# A helical minibinder against an FeS cluster biogenesis protein

The starting design is a 93-residue minibinder that lays its first helix across strands and loops of an FeS cluster biogenesis domain-containing protein from Peptoniphilus. All structures here are modelled, and all effects on binding are computed from them rather than measured.

Target sequence, possibly one domain of the protein: MSDLKINISKEALAYLKEKKERIITIDKITSKSCCGSGLPSSDVYIGPSKRRNINYSILKENNIEVFIDKELIFVDDICNIDIVKFPFTKDLVANFLDYKRLI

Starting binder: HYSKKEKDYFYNLGMLNFYIRQLKKRIYFLENGEFMDEHTEYDVEKITKESLEEFLGQIEKAYEKLRKEVPDQVDLLNEKKSLIERLREIINN

Co-folded model of the target and the binder:
């Protein structure tokens, strides 16, 4: 059993410090559109989980407590948390989902 | 153990899926006046048709990057292109 490691980018850390937040949650999202997709994704948000009965790994990195769905699998067992800028907003992302092992 | 090319593929596919999801959340808000999920913290004053069109442009760039990386993944690319076109139709109608 390999251990999951968290890497939080400098930009993501700066964002969390600006928000004065020390907890993030990473949920597994099964894409359900009218046409269906077999590929899951992840959703990253600030704060504790808003969902019940999810089996989370609880890790601490850079004084940030990270709740991450145990069903998520990452390349090299490293979850890379970064910030992405959009027009008029920023969002956290968990990069390098292992799409071969998640299916 | 994955090659650099395989890791780049997983990264670029992940980013495209992420962008598509984020656009879908904003479209849902524009159509319904509420977010799909309760943990969303967007600046709702900036969710406009114009900003969604700019967002779609960024998604198209991410799609083209994926297409250049894995041109042989025809079924996957067709699926993503179809999703992008459907989203474009929703934004423009």
């Amino acid at each position: 059993m390999s251990d999951l490691k968290i890497n939080i980018s400098k930009e993501a850390l700066a964002y969390l410090k600006e928000k004065k937040e020390r907890i993030i949650t990473i949920d597994k999202i099964t894409s359900k559109s009218c046409c269906g997709s077999g590929l899951p994704s992840s959703d990253v948000y600030i704060g504790p989980s808003k969902r019940r009965n999810i089996n989370y790994s609880i890790l601490k990195e850079n004084n940030i407590e990270v709740f991450i769905d145990k069903e998520l699998i990452f390349v090299d067992d490293i979850c890379n948390i970064d910030i992405v800028k959009f027009p008029f907003t920023k969002d956290l992302v968990a990069n390098f989902l292992d799409y071969k092992r998640l299916i | 153990h994955y090659s650099k090319k395989e890791k780049d593929y997983f990264y670029n596919l992940g980013m495209l899926n992420f962008y598509i999801r984020q656009l879908k959340k904003r479209i849902y808000f524009l159509e319904n006046g509420e977010f799909m999920d309760e943990h969303t913290e967007y600046d709702v004053e900036k969710i406009t048709k114009e900003s969604l069109e700019e967002f779609l442009g960024q998604i198209e760039k991410a799609y083209e990057k994926l297409r250049k990386e894995v041109p042989d993944q025809v079924d996957l690319l067709n699926e993503k292109k179809s999703l992008i076109e459907r989203l474009r139709e929703i934004i423009n109608n």

Near the binder's N-terminus, Tyr2, Lys7, Phe10 and Tyr11 meet target Val75, Asp76 and the stretch from Asn95 to Lys100. Midway along the helix, binder Phe18 rests on a largely nonpolar patch around target Val84, Phe86 and Val93, while binder Lys25 and Arg26 pair with target Asp43 and Asp91. The binder's following loop and second helix flank target Phe88.

## The first helix and its flanking contacts

Trial 1 introduces Lys7→Leu/Phe18→Val/Gln58→Glu, and computed binding is essentially unaltered. Leu7 keeps the packing against target Val75 but cannot form the salt bridge to Asp76. Val18 reaches only Phe86 of the target patch, and position 58 remains at the fringe of target Pro87. The contacts do not explain why these losses cost so little. The starting sequence remains the working design, the one on which each trial is built.

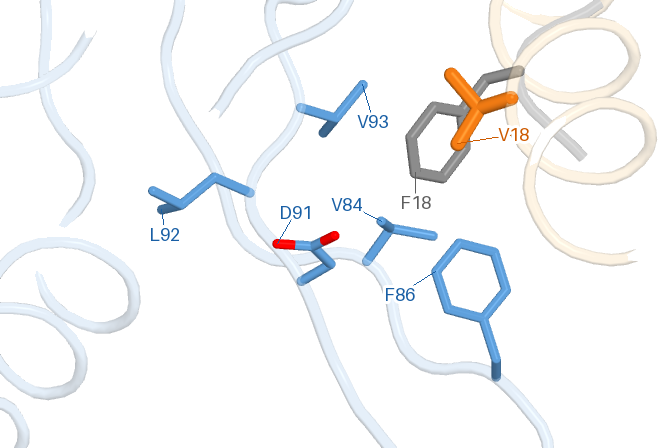
Phe18→Val beside target Val84, Phe86 and Val93, with the old side chain gray, the new one orange and target residues blue. Dashes in these pictures mark polar contacts in a single prediction; the discussion ignores those that don't recur across predictions.

With Lys7→Ser/Gly14→Trp/Gln22→Ile, in trial 2, the binder is predicted to grip far worse. Originally Lys7 pairs with target Asp76, Gln22 lies against Phe86 and Gly14 grazes Tyr99. The mutant cannot be placed reliably, so its contacts are unknown. An indole may not fit where glycine lets the helix approach the target, although the other mutations could share the blame.

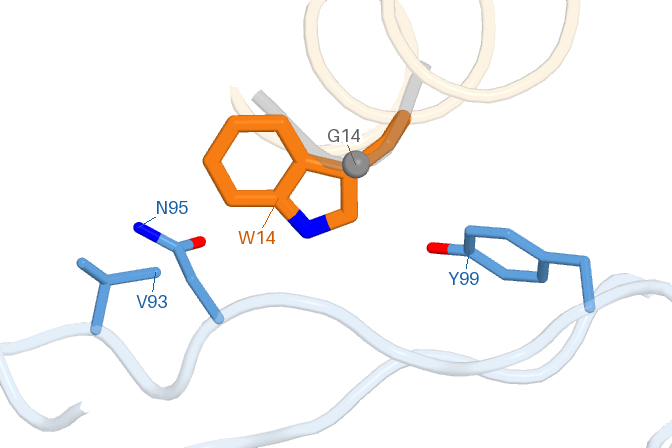
Gly14→Trp with target Val93, Asn95 and Tyr99.

Following Phe10→Tyr/Lys46→Trp/Glu54→Val, in trial 3, the binder is expected to bind less tightly. Tyr10 retains target Val75, Tyr99 and Lys100, Trp46 stays on Phe88, and Val54 packs more closely against Pro87 and Phe88 than the glutamate does. Elsewhere, binder Tyr11 leaves target Asn95 and binder Gln22 leaves Phe86. Extra nonpolar contact in one place may come at the expense of fit in another.

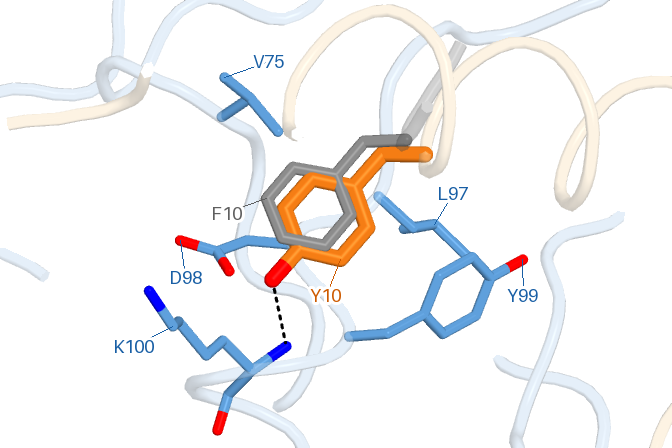
Phe10→Tyr among target Val75, Tyr99 and Lys100.

Trial 4 makes Met15→Asn/Phe18→Trp/Lys46→Tyr, and the computed result is weaker binding. The short, polar Asn15 gives up methionine's contact with target Val84. Trp18 covers most of the old patch but misses target Leu92, while Tyr46 keeps Phe88. Binder Tyr2, Tyr11 and Tyr19 also lose their contacts with target Val75, Asn95 and Val84, respectively, suggesting that the helix sits differently.

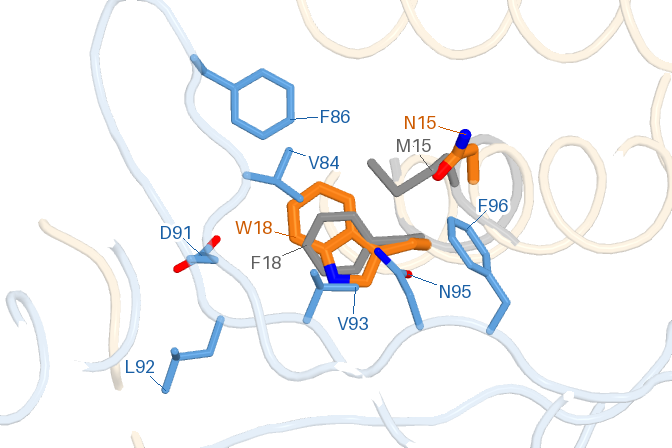
Phe18→Trp and Met15→Asn with target Val84, Phe86, Val93 and Phe96.

With Tyr11→Asn alone, in trial 5, the modelled grip worsens. Tyrosine spans target Asn95 and Phe96, whereas asparagine reaches only Phe96. Binder Met15 gains contact with that ring, but binder Tyr2 loses target Val75. The reach and flat surface of a ring at position 11 probably help to seat this end of the helix.

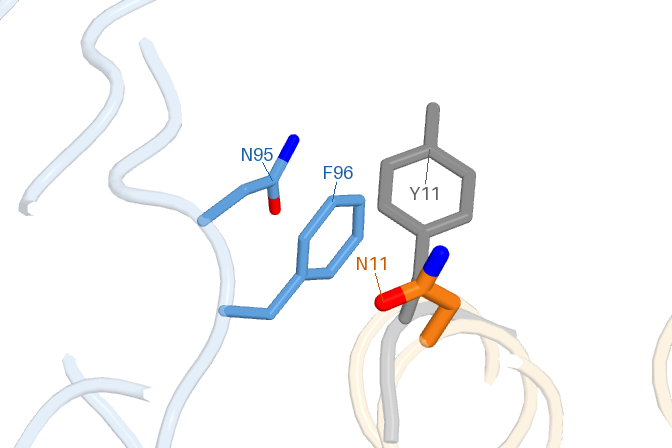
Tyr11→Asn next to target Asn95 and Phe96.

Following Leu13→Ala/Phe18→Glu/Phe55→Met, in trial 6, the binder is predicted to bind about as tightly as the working design. Ala13 largely withdraws from target Tyr99, and Glu18 keeps only Val93. The flexible Met55 adds target Pro87 to its contact with Phe86. New hydrogen bonds, including binder Gln22 to target Asp91 and binder Gln58 to the backbone of target Lys85, may offset the lost packing.

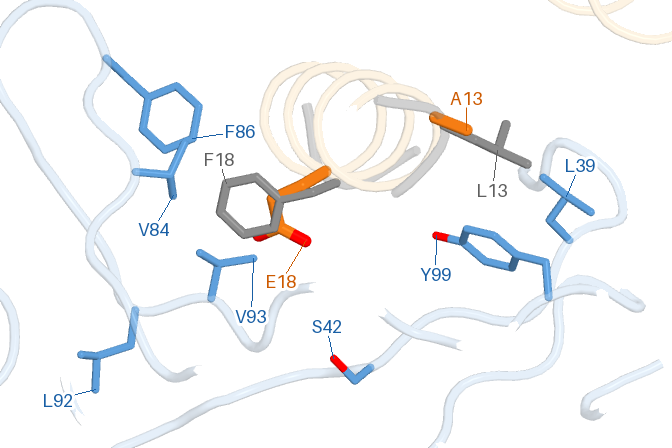
Phe18→Glu and Leu13→Ala with target Phe86, Val93 and Tyr99.

For Phe10→Leu/His39→Met/Gln58→Met, in trial 7, computed binding is about unchanged. Leu10 holds target Tyr99 but releases Val75 and Lys100. Met39 loses histidine's hydrogen bond to target Asp43 and its packing against Tyr45, and only brushes Lys50. Met58 gains a nonpolar contact with target Phe86, which possibly compensates.

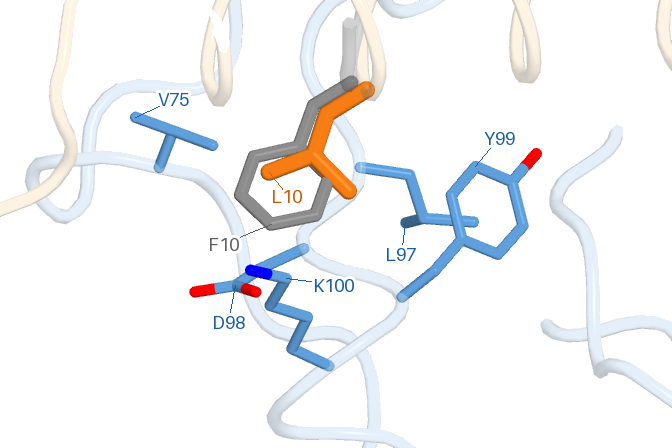
Phe10→Leu near target Val75, Tyr99 and Lys100.

## The third helix and the face of the first

With Leu76→Val, in trial 8, the predicted grip stays about the same. This third-helix leucine only skims target Leu39, and the shorter valine makes no lasting contact, so there seems to be little to lose.

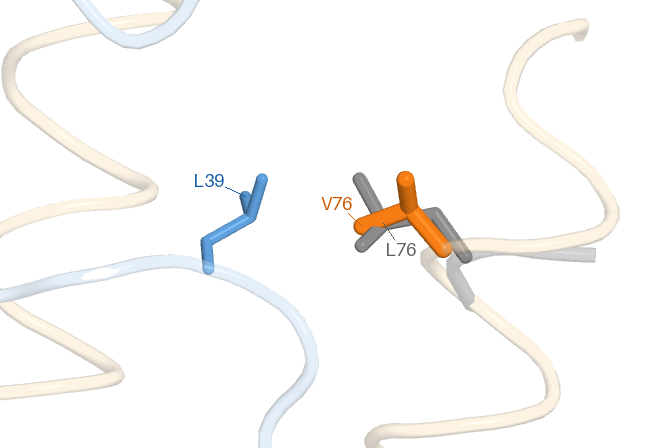
Leu76→Val and target Leu39.

Following Met15→Phe/Phe18→Arg/Lys25→Gln, in trial 9, the binder is expected to bind less tightly. Phe15 loses methionine's hold on target Val84, and neutral Gln25 forfeits the salt bridge to Asp43. Arg18 hydrogen-bonds to target Asn95 and the Ala94 backbone but covers less of the nonpolar patch. As in trials 4 and 5, binder Tyr2 and Tyr11 lose target Val75 and Asn95. No single mutation can be held responsible.

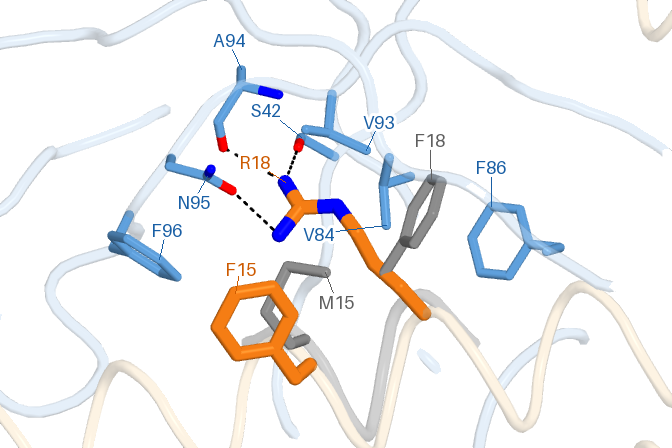
Phe18→Arg and Met15→Phe with target Val84, Phe86, Ala94 and Asn95.

Trial 10 isolates Phe10→Tyr, and computed binding is effectively unaltered. The ring still lies against target Tyr99 and Lys100, though no longer Val75, and its hydroxyl gains no hydrogen bond to the target. This mutation alone is therefore unlikely to explain trial 3.

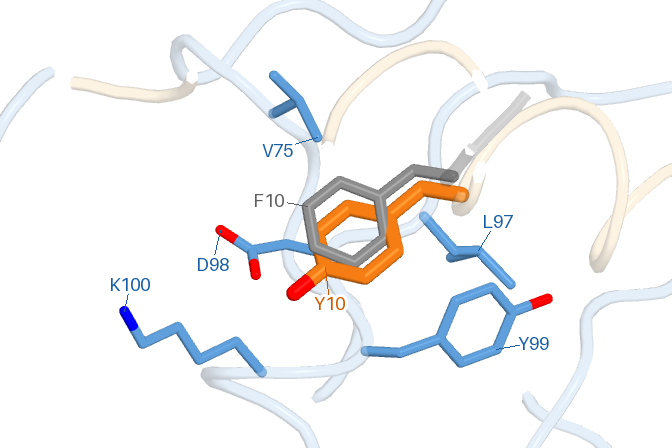
Phe10→Tyr as a single mutation, with target Val75, Tyr99 and Lys100.

With Phe10→Gln/Lys46→Trp/Gln58→Trp, in trial 11, the binder is modelled to grip about as well as before. Gln10 keeps target Val75 and Tyr99, loses Lys100, and hydrogen-bonds to Asp98 and the Tyr99 backbone, so this site appears to accept an amide as well as a ring. Trp46 retains target Phe88, and Trp58 spreads over Phe86 and Pro87. Tolerance of Trp46 here leaves Glu54→Val, or the combination, as the likelier cause in trial 3.

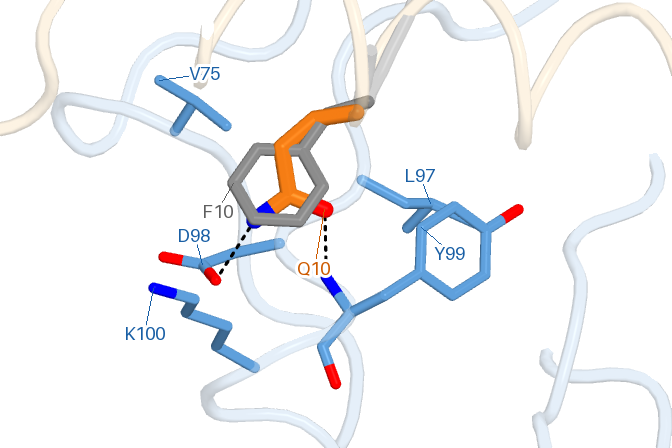
Phe10→Gln with target Val75, Asp98 and Tyr99.

Following Tyr11→His/Phe18→Ser/Lys46→Asn, in trial 12, predicted binding is about as tight as that of the working design. His11 preserves contact with both target Asn95 and Phe96, consistent with the value of a ring there, and Asn46 still meets Phe88. Ser18 hardly reaches the target patch. Despite its broad contacts, binder Phe18 again appears replaceable by a smaller residue.

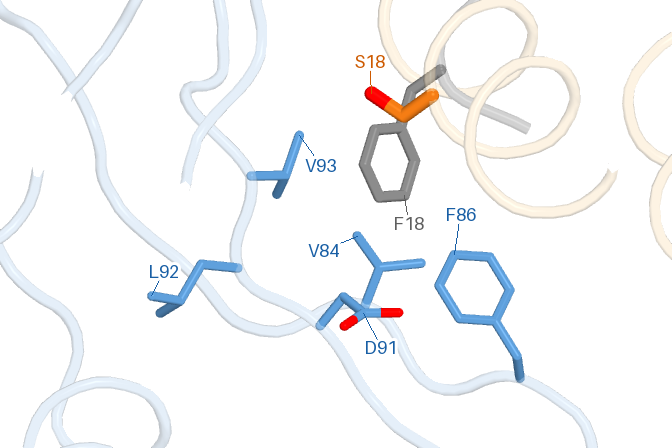
Phe18→Ser facing target Val84, Phe86 and Val93.

## The second helix and the connecting loop

Trial 13 makes Ser51→Thr, and the computed result is tighter binding. Both side chains lie against target Phe88, but threonine adds a methyl group while keeping the hydroxyl. Farther away, binder Asn17 and Ile20 gain target Cys35 and binder Arg21 gains Cys34, while binder Met15, Gln22 and Arg26 lose contacts with target Val84, Phe86 and Asp91. The branched side chain may fit more snugly and adjust how the whole binder sits. The Thr51 variant becomes the working design.

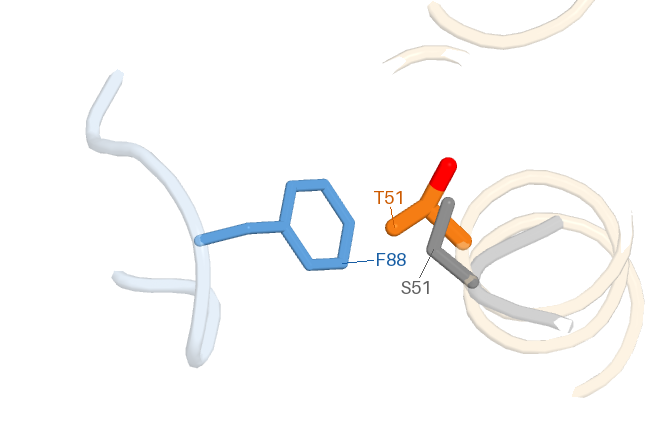
Ser51→Thr beside target Phe88.

With Asp37→Asn, in trial 14, the binder is predicted to grip worse. Binder Asp37 lies close to target Asp43, so removing its charge might seem helpful. Yet Asn37 finds no stable partner, and binder Glu54 loses its packing against target Pro87 and Phe88, even as salt bridges form elsewhere. The local contacts do not explain the loss; the aspartate may help to shape the loop.

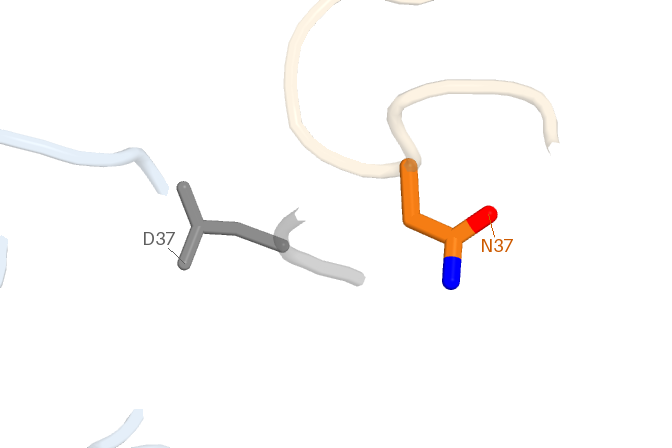
Asp37→Asn with the old binder laid onto the new pose and no target residue near enough to draw.

Following Lys46→Ala, in trial 15, the binder is expected to bind about as tightly as the working design. Lysine's aliphatic stem rests on target Phe88, which alanine scarcely reaches. That contact apparently contributes little, in keeping with the tolerated tryptophan and asparagine. Lys46 stays.

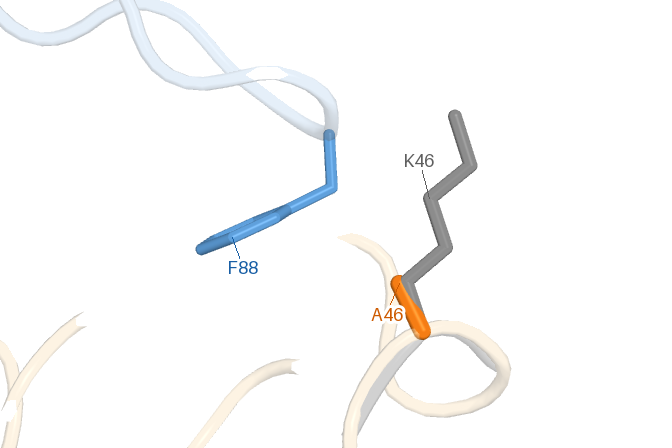
Lys46→Ala beside target Phe88.

## The middle of the first helix and the periphery

For Phe10→Met/Met15→Ile/Phe18→Tyr, in trial 16, computed binding is much weaker. Met10 exchanges target Tyr99 for Asp98, and position 15 remains marginal. Tyr18 keeps the ring's packing and adds a hydrogen bond to target Asp91. Elsewhere, binder Ile20, Arg21 and Phe55 lose target Cys35, Ile29 and Phe88. Accommodating the hydroxyl or a β-branched residue may shift the helix, but the contacts do not readily explain so large a loss.

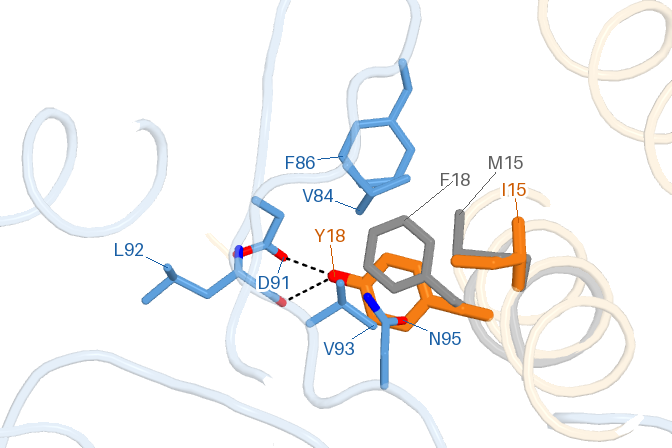
Phe18→Tyr and Met15→Ile with target Val84, Phe86, Asp91 and Asn95.

With Asn17→Leu/Phe35→Pro/Lys80→Phe, in trial 17, the binder is predicted to grip better. Asn17 touches target Cys35 and hydrogen-bonds to Tyr99; Leu17 instead packs against Ser41 and Tyr99. Binder position 35 has no lasting target contact before or after, and Phe80 drops lysine's hydrogen bond to the target Cys35 backbone without replacing it. Binder Leu13, Gln22 and Arg26 gain target Leu39, Phe86 and Phe88, while binder Lys46 and Thr51 leave Phe88.

Leucine favors a helix and suits an aromatic neighbor, and proline may stiffen the loop, but their contributions cannot be separated from each other or from that of Phe80. All three mutations enter the working design.

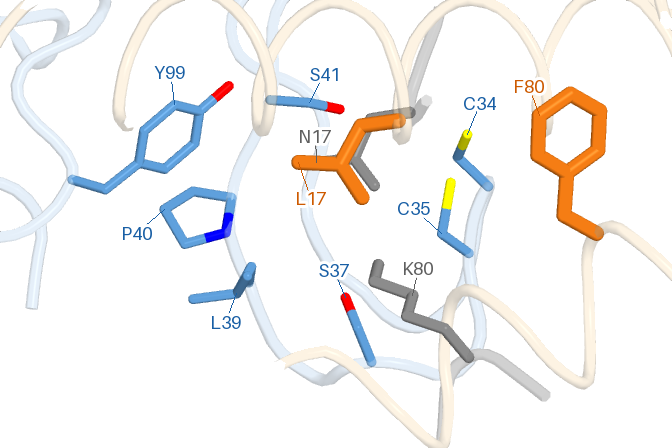
Asn17→Leu and Lys80→Phe with target Cys35, Leu39, Ser41 and Tyr99.

Following His1→Ser, in trial 18, predicted binding is about as tight as before. The terminal histidine has no persistent partner, and serine only grazes target Asp76, so the position seems peripheral. His1 stays.

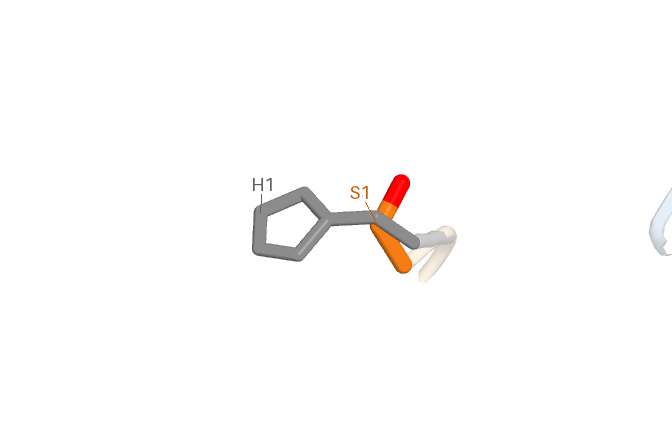
His1→Ser, with no target residue close enough to draw.

## The interface as a whole

The best design is that of trial 17, carrying Asn17→Leu/Phe35→Pro/Ser51→Thr/Lys80→Phe. Its interface is modelled with confidence, and its predicted binding is far better than that of the starting design.

Final binder: HYSKKEKDYFYNLGMLLFYIRQLKKRIYFLENGEPMDEHTEYDVEKITKETLEEFLGQIEKAYEKLRKEVPDQVDLLNEFKSLIERLREIINN

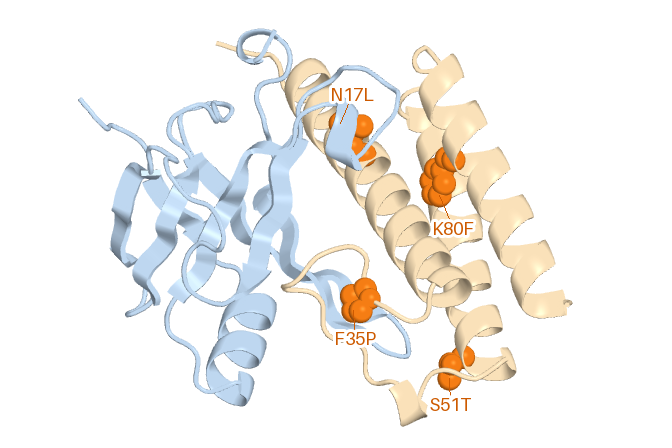
The final complex, with the target pale blue, the binder pale orange and the mutated side chains as orange spheres.

The predictions favor a first helix with a largely nonpolar face: a ring at binder position 11 spanning target Asn95 and Phe96, and Leu17 against target Tyr99, the latter tested only together with Pro35 and Phe80. Beside this face, binder Arg21 and Lys25 pair with target Asp43, and binder Arg26 with Asp91. The binder's loop and second helix enclose target Phe86, Pro87 and Phe88 using Ile47, Thr51, Leu52 and Phe55. Threonine at 51 is the only gain traced to a single mutation.

Binder positions 10, 46 and 58 accept varied side chains. Position 18 tolerates smaller ones, whereas larger ones, always tried alongside a Met15 mutation, accompany weaker predicted binding. The predictions also argue against asparagine at 11 or 37 and, less certainly, against bulk at Gly14 or valine at 54. They favor preserving the fit of the whole interface over adding contacts at any one site.